Researcher: The target is a HIT domain-containing protein from Alteromonadaceae: MSFCLDQRLQNDTIFLTDFSLCRLLLMNDKQYPWLILVPRVANLTEMHQLDLHQVTLYNQESMAVSQFLVDCYAPETLNIAALGNIVRQLHVHHIARFTSDKAWPKPIWGLYESQPYSDREVSEIRQQCLANESIKQLLVAPK

The starting binder is a nanobody: QVQLVESGGGLVQPGRSLRLSCAASGYSSGFGAMAWYRQAPGKQRELVASIDILSVARYADSVKGRFTISRDNGKNTVYLQMNSLKPEDTAVYYCNVRNTDYWGQGTQVTVSS

Structure prediction before any mutation:
Amino acid sequence: MSFCLDQRLQNDTIFLTDFSLCRLLLMNDKQYPWLILVPRVANLTEMHQLDLHQVTLYNQESMAVSQFLVDCYAPETLNIAALGNIVRQLHVHHIARFTSDKAWPKPIWGLYESQPYSDREVSEIRQQCLANESIKQLLVAPK
Amino acid sequence: QVQLVESGGGLVQPGRSLRLSCAASGYSSGFGAMAWYRQAPGKQRELVASIDILSVARYADSVKGRFTISRDNGKNTVYLQMNSLKPEDTAVYYCNVRNTDYWGQGTQVTVSS
């Protein structure tokens, strides 16, 4: 069975790039710098279902995404979580948080309606993502 | 090699304005979050303002409402507009690429009657 991205994730996010294991998505809510890693493994719902090689790839990719958020946004902290209650496909949120952000100090889920990015904002984020040294080292060849 | 060059400092009277510039070069991947810091004689260097890749700015409480940070990504330049200057704003102002050791040489701002 081949990997297929959950339709809710597809509808709510913007594709940035693929790593060796994970797809990197931008949540279309500009209130928070919010990236999602989705391991491209069929029928995957939980982190413990990954084998050791896959966990190693995931950790490298997650660390690069975390460094990218720090480089671009200089946040107070990162929130990293997997929440499988609605979308069962394993997807791991990486969120840059600020003491000034709208939800501080609460988790961001369920508080405010999303505010979409403009095309120009998405283009800037994608450009910075693909050029970031930590991200760039893990990019796969374009298809 | 990354180079950051500050300019625009000087001697001004209280209540006046200055605009600082930081020209950045040598960074092949573009510049992430940028900041202005300042250091007064005998004091620790402190964050004044920062700006992210989408031009969202954040300020130290001591300068909110008086200072404005901005960026021009086409020129790789970051600015600090300093209005309503006070004697306690006297310091060397440094430009920094956030979370790196890349610093400018600094520009002196002196606010004195």

Where does it sit?

Modeller: Numbering each chain sequentially, binder A33 and I53 form backbone hydrogen bonds with target D71 and C72. In CDR2, D52, I53 and L54 cover target Y73, Y117 and the helical stretch from E121 to Q128, while R58 meets target F98. In CDR3, R98 and N99 touch target A74 and V70. All structures and binding effects here are computed, with none tested experimentally.

Researcher: Before I put S29F on the order sheet, does it hurt binding?

Modeller: Yes, predicted binding suffers badly. This CDR1 serine only grazes target A131, and with phenylalanine the binder has no reliable placement. The ring may be too bulky for this edge.

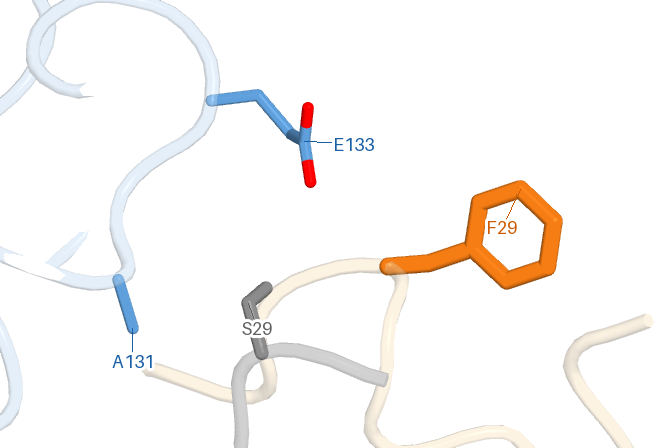
S29F overlaid on the template's pose near target A131 and E133, with the old side chain gray, the new one orange and target residues blue. In every panel, a dashed line is a polar contact in that particular model; the discussion ignores those that don't recur across predictions.

Researcher: Does S29G with G30R make the association less stable?

Modeller: No, the modelled association becomes more stable, and this mutant becomes the template. Position 29 gives up its light touch, while R30, unlike the glycine, forms a salt bridge with target E124 and a hydrogen bond to target Q127. Those bonds plausibly help, though neither mutation is assessed alone.

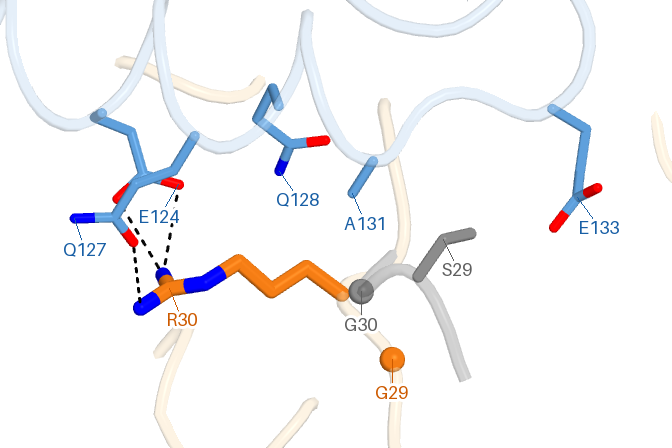
S29G and G30R with target E124, Q127, Q128, A131 and E133.

Researcher: Would ordering I53S with L54K give me a better binder?

Modeller: No, a far worse one is predicted. I53 lies against target C72, Y73, I125 and Q128, and L54 against target Y117, E121, E124 and I125. The polar pair yields no convincing complex, probably because this patch needs hydrophobic cover despite its glutamates.

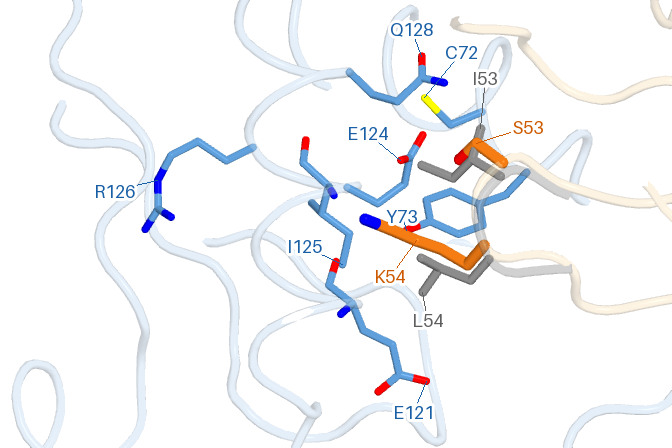
I53S and L54K overlaid on the template's pose, near target C72, Y73, E121, E124 and I125.

Researcher: What's the effect of L54Y on binding?

Modeller: Negative, and strongly so in the prediction. Leucine's packing gives way to an uncertain placement. Tyrosine is largely hydrophobic too, but its long, rigid ring may not fit beside target Y117 and I125.

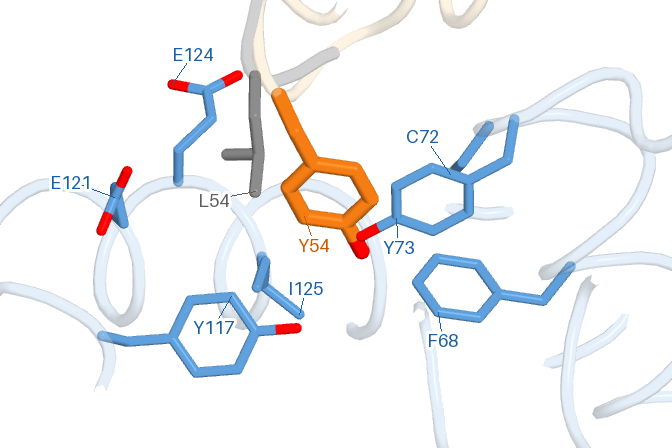
L54Y overlaid on the template's pose, near target Y73, Y117, E121, E124 and I125.

Researcher: Does the smaller L54V hurt binding?

Modeller: Yes, computed binding falls sharply, again without a dependable pose. Valine is shorter and branches nearer the backbone, so it may miss the surface leucine reaches. Shape seems to matter alongside hydrophobicity.

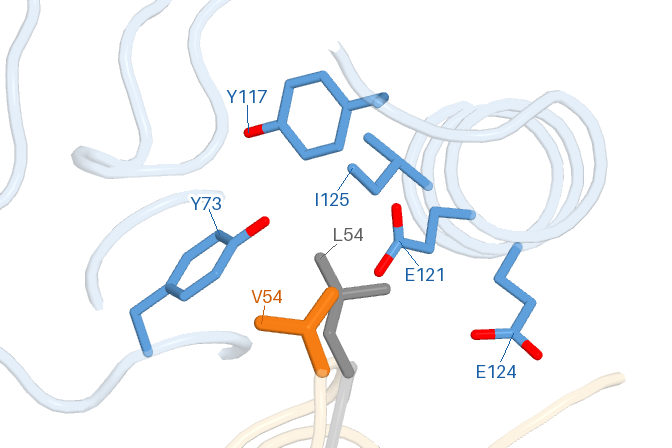
L54V with target Y73, Y117, E121, E124 and I125.

Researcher: Does R58E destabilize the association?

Modeller: Yes, it is predicted to be much less stable. In the template, R58 rests on target F98 and hydrogen-bonds to target S100, whereas the mutant cannot be placed with confidence. Shorter and oppositely charged, glutamate is probably a poor partner for that aromatic ring.

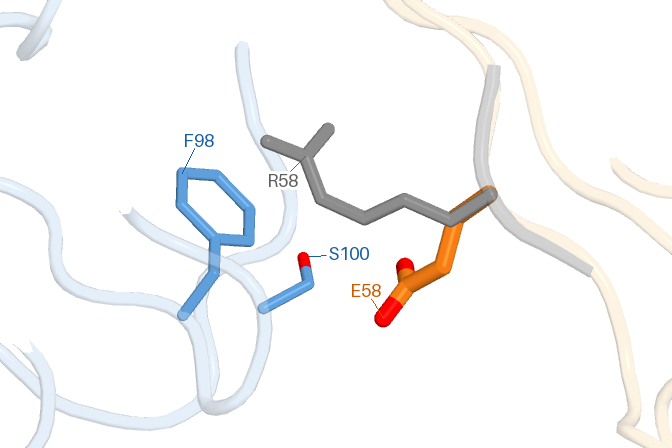
R58E overlaid on the template's pose, near target F98 and S100.

Researcher: Would R98Y give me a better binder than I have now?

Modeller: Yes, a better one is expected, and it becomes the template. Tyrosine keeps arginine's contact with target A74. Binder A33 gains packing against target C72, while binder N99 loses its hydrogen bond to the backbone of target V70. The ring may seat the binder more snugly.

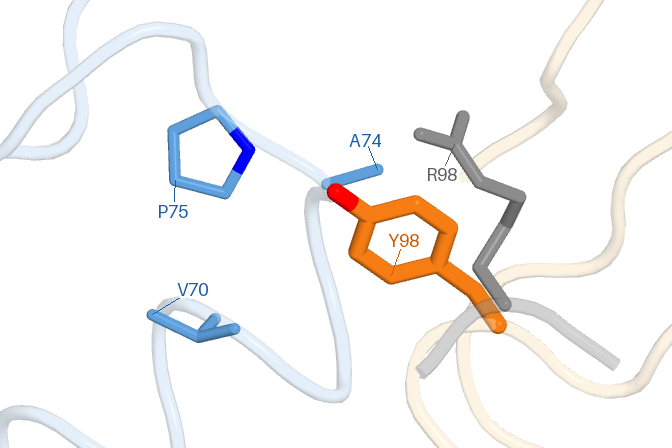
R98Y with target V70, A74 and P75.

Researcher: What does I53V do to binding?

Modeller: Weakens it, by prediction. Valine retains the backbone bond to target C72 and most of the packing, but no longer reaches target I125. Isoleucine's extra carbon apparently helps bridge the two helical stretches.

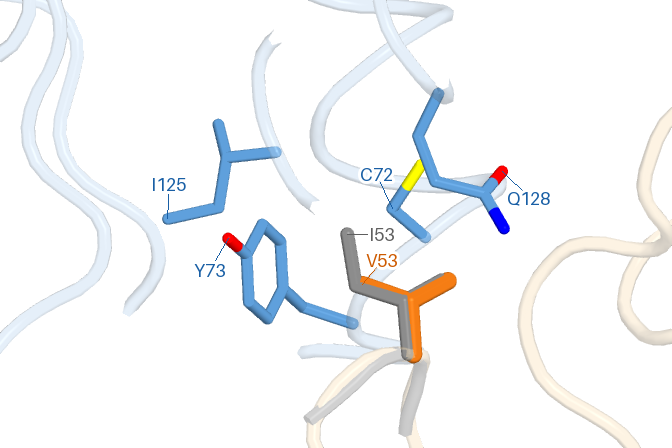
I53V with target C72, Y73, I125 and Q128.

Researcher: Before I order A57G, does it hurt binding?

Modeller: No, it is predicted to help, and it joins the template. Neither residue makes lasting contact with the target, so contacts don't explain the gain. Glycine might let CDR2 settle more comfortably.

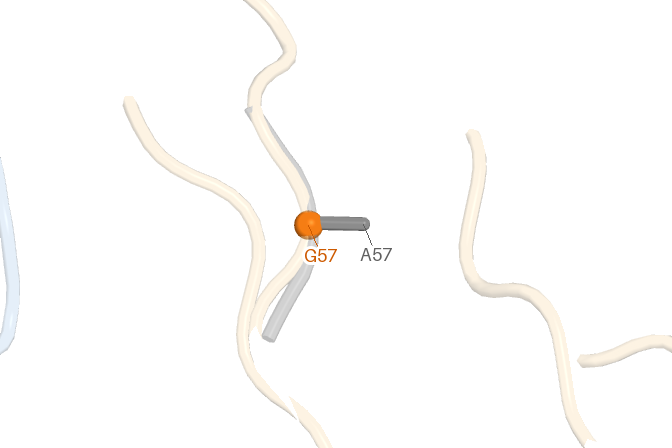
A57G, with no target residue close enough to draw.

Researcher: Does D52N make the association less stable?

Modeller: Yes, far less stable in the model. Both aspartate and asparagine lie against target Y73, leaving the loss unexplained by contacts. Aspartate's charge or hydrogen bonding may support the loop's shape.

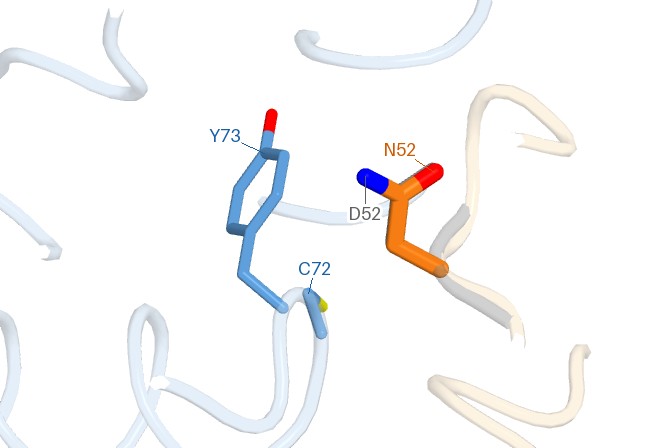
D52N with target C72 and Y73.

Researcher: Would ordering Y98D improve the binder?

Modeller: No, predicted binding is much worse. In this template Y98 covers target V70 and A74, whereas aspartate merely brushes target D71. The backbone hydrogen bond from binder F31 to target Q128 also disappears. Lost nonpolar contact and repulsion between the acids are likely causes.

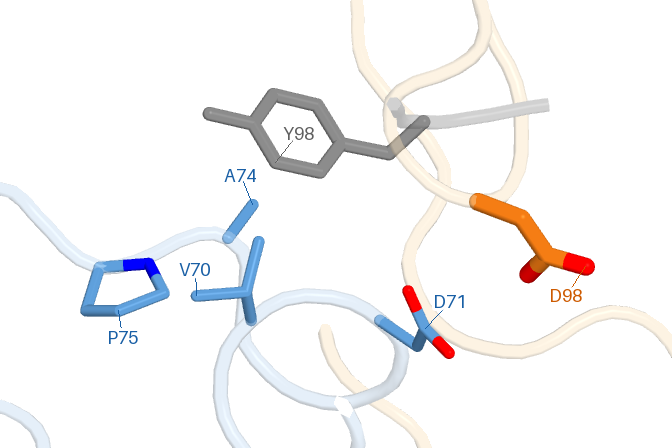
Y98D with target V70, D71, A74 and P75.

Researcher: What's the effect of S50E?

Modeller: Negative, as modelled. Either side chain only skims target A74. Binder R58 gains hydrogen bonds to the backbone of target Y73 and A74, and binder N73 gains one to target E124, so the contacts don't account for the decline. Partly burying a charge may cost more than those bonds return.

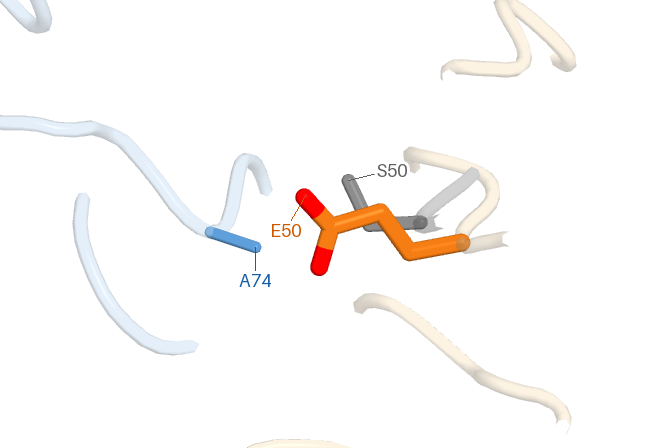
S50E with target A74.

Researcher: Before A33Y goes on the order sheet, does it hurt binding?

Modeller: Yes, binding is expected to suffer greatly. Tyrosine preserves alanine's backbone bond to target D71 and its packing with target C72 and Y73. It also reaches target A74, and binder N73 bonds to target E124. The contacts alone don't explain the loss, but a large ring may cause strain where the backbones meet.

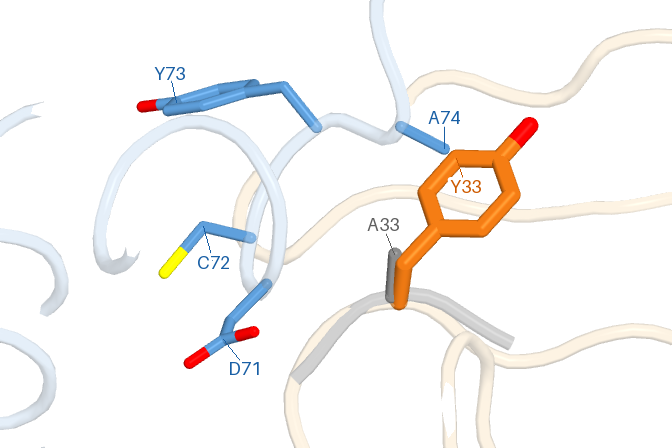
A33Y with target D71, C72, Y73 and A74.

Researcher: Does the reversion Y98R loosen the association?

Modeller: Yes, computed stability drops. Arginine touches target A74 but loses target V70, and binder A33 comes away from target C72. Binder N99 regains its bond to the backbone of target V70, which suggests that the packing is worth more than that bond.

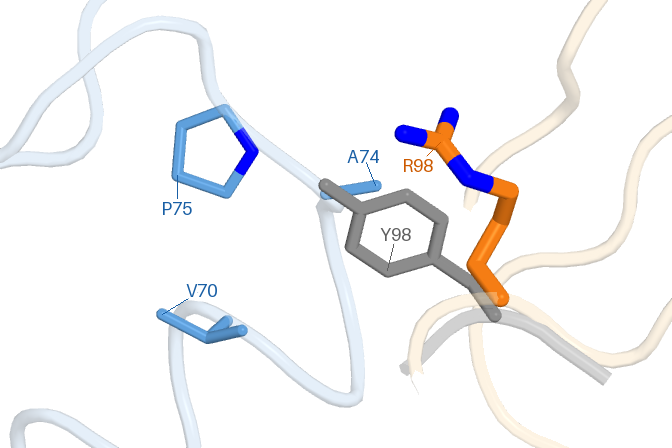
Y98R with target V70, A74 and P75.

Researcher: Would A33H with I53H give me a better binder?

Modeller: No, a far worse one, by prediction. Both template residues bond to the target's backbone and nestle against its C72 and Y73. With histidines, no trustworthy pose emerges. The polar rings may crowd this junction, though their effects can't be separated.

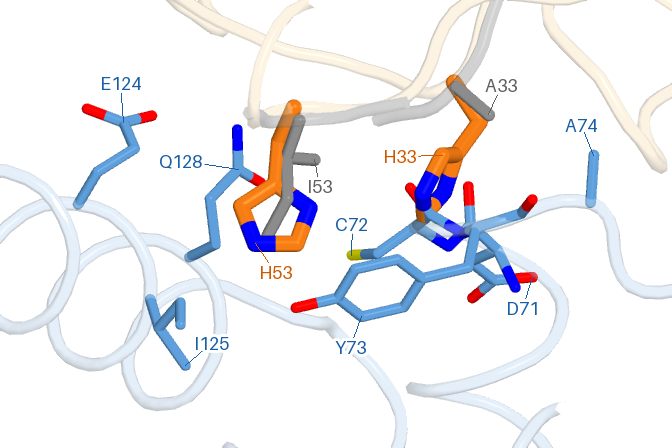
A33H and I53H overlaid on the template's pose, near target D71, C72, Y73, I125 and Q128.

Researcher: And the effect of I53L with R58M, briefly?

Modeller: Strongly negative for predicted binding. Leucine keeps isoleucine's contacts and adds target F68, while methionine, like arginine, rests on target F98. The contacts offer no explanation. Altered branching, the lost positive charge or both could be responsible.

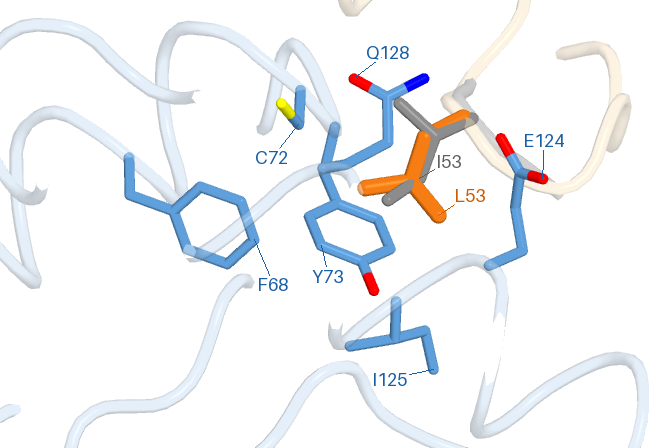
I53L with target F68, C72, Y73, E124, I125 and Q128.

Researcher: Which design comes out best overall?

Modeller: The template carrying S29G, G30R, A57G and R98Y, which has a confidently modelled interface and is predicted to bind far better than the start: QVQLVESGGGLVQPGRSLRLSCAASGYSGRFGAMAWYRQAPGKQRELVASIDILSVGRYADSVKGRFTISRDNGKNTVYLQMNSLKPEDTAVYYCNVYNTDYWGQGTQVTVSS

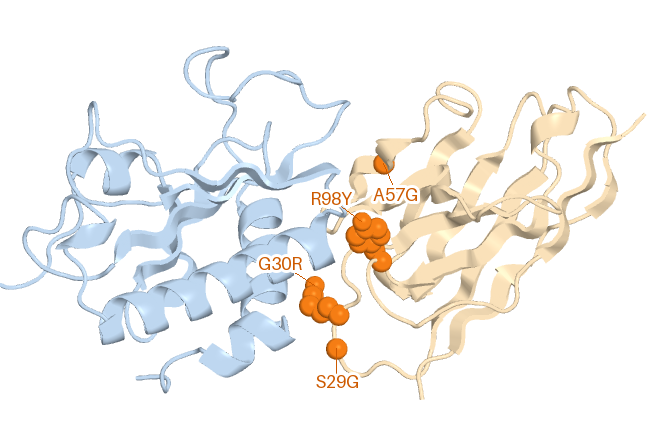
The final complex, with the target pale blue, the binder pale orange and side chains that differ from the start as orange spheres.

Researcher: What does this target want from a binder?

Modeller: The predictions favor a closely fitted core: a small alanine at 33 and isoleucine at 53 pairing with the backbone of target D71 and C72, leucine at 54 against target Y117 and I125, and aspartate at 52 beside target Y73. Around it, they favor arginine at 30 facing target E124 and Q127, accompanied by glycine at 29, along with arginine at 58 on target F98 and tyrosine at 98 over target V70 and A74. Glycine at 57 appears to help indirectly.

They argue against bulky rings at 29, 33 and 54, shortening 53 or 54 or making both polar, neutralizing 52, and placing acids at 50, 58 or 98. Extra contacts alone are no assurance of better predicted binding.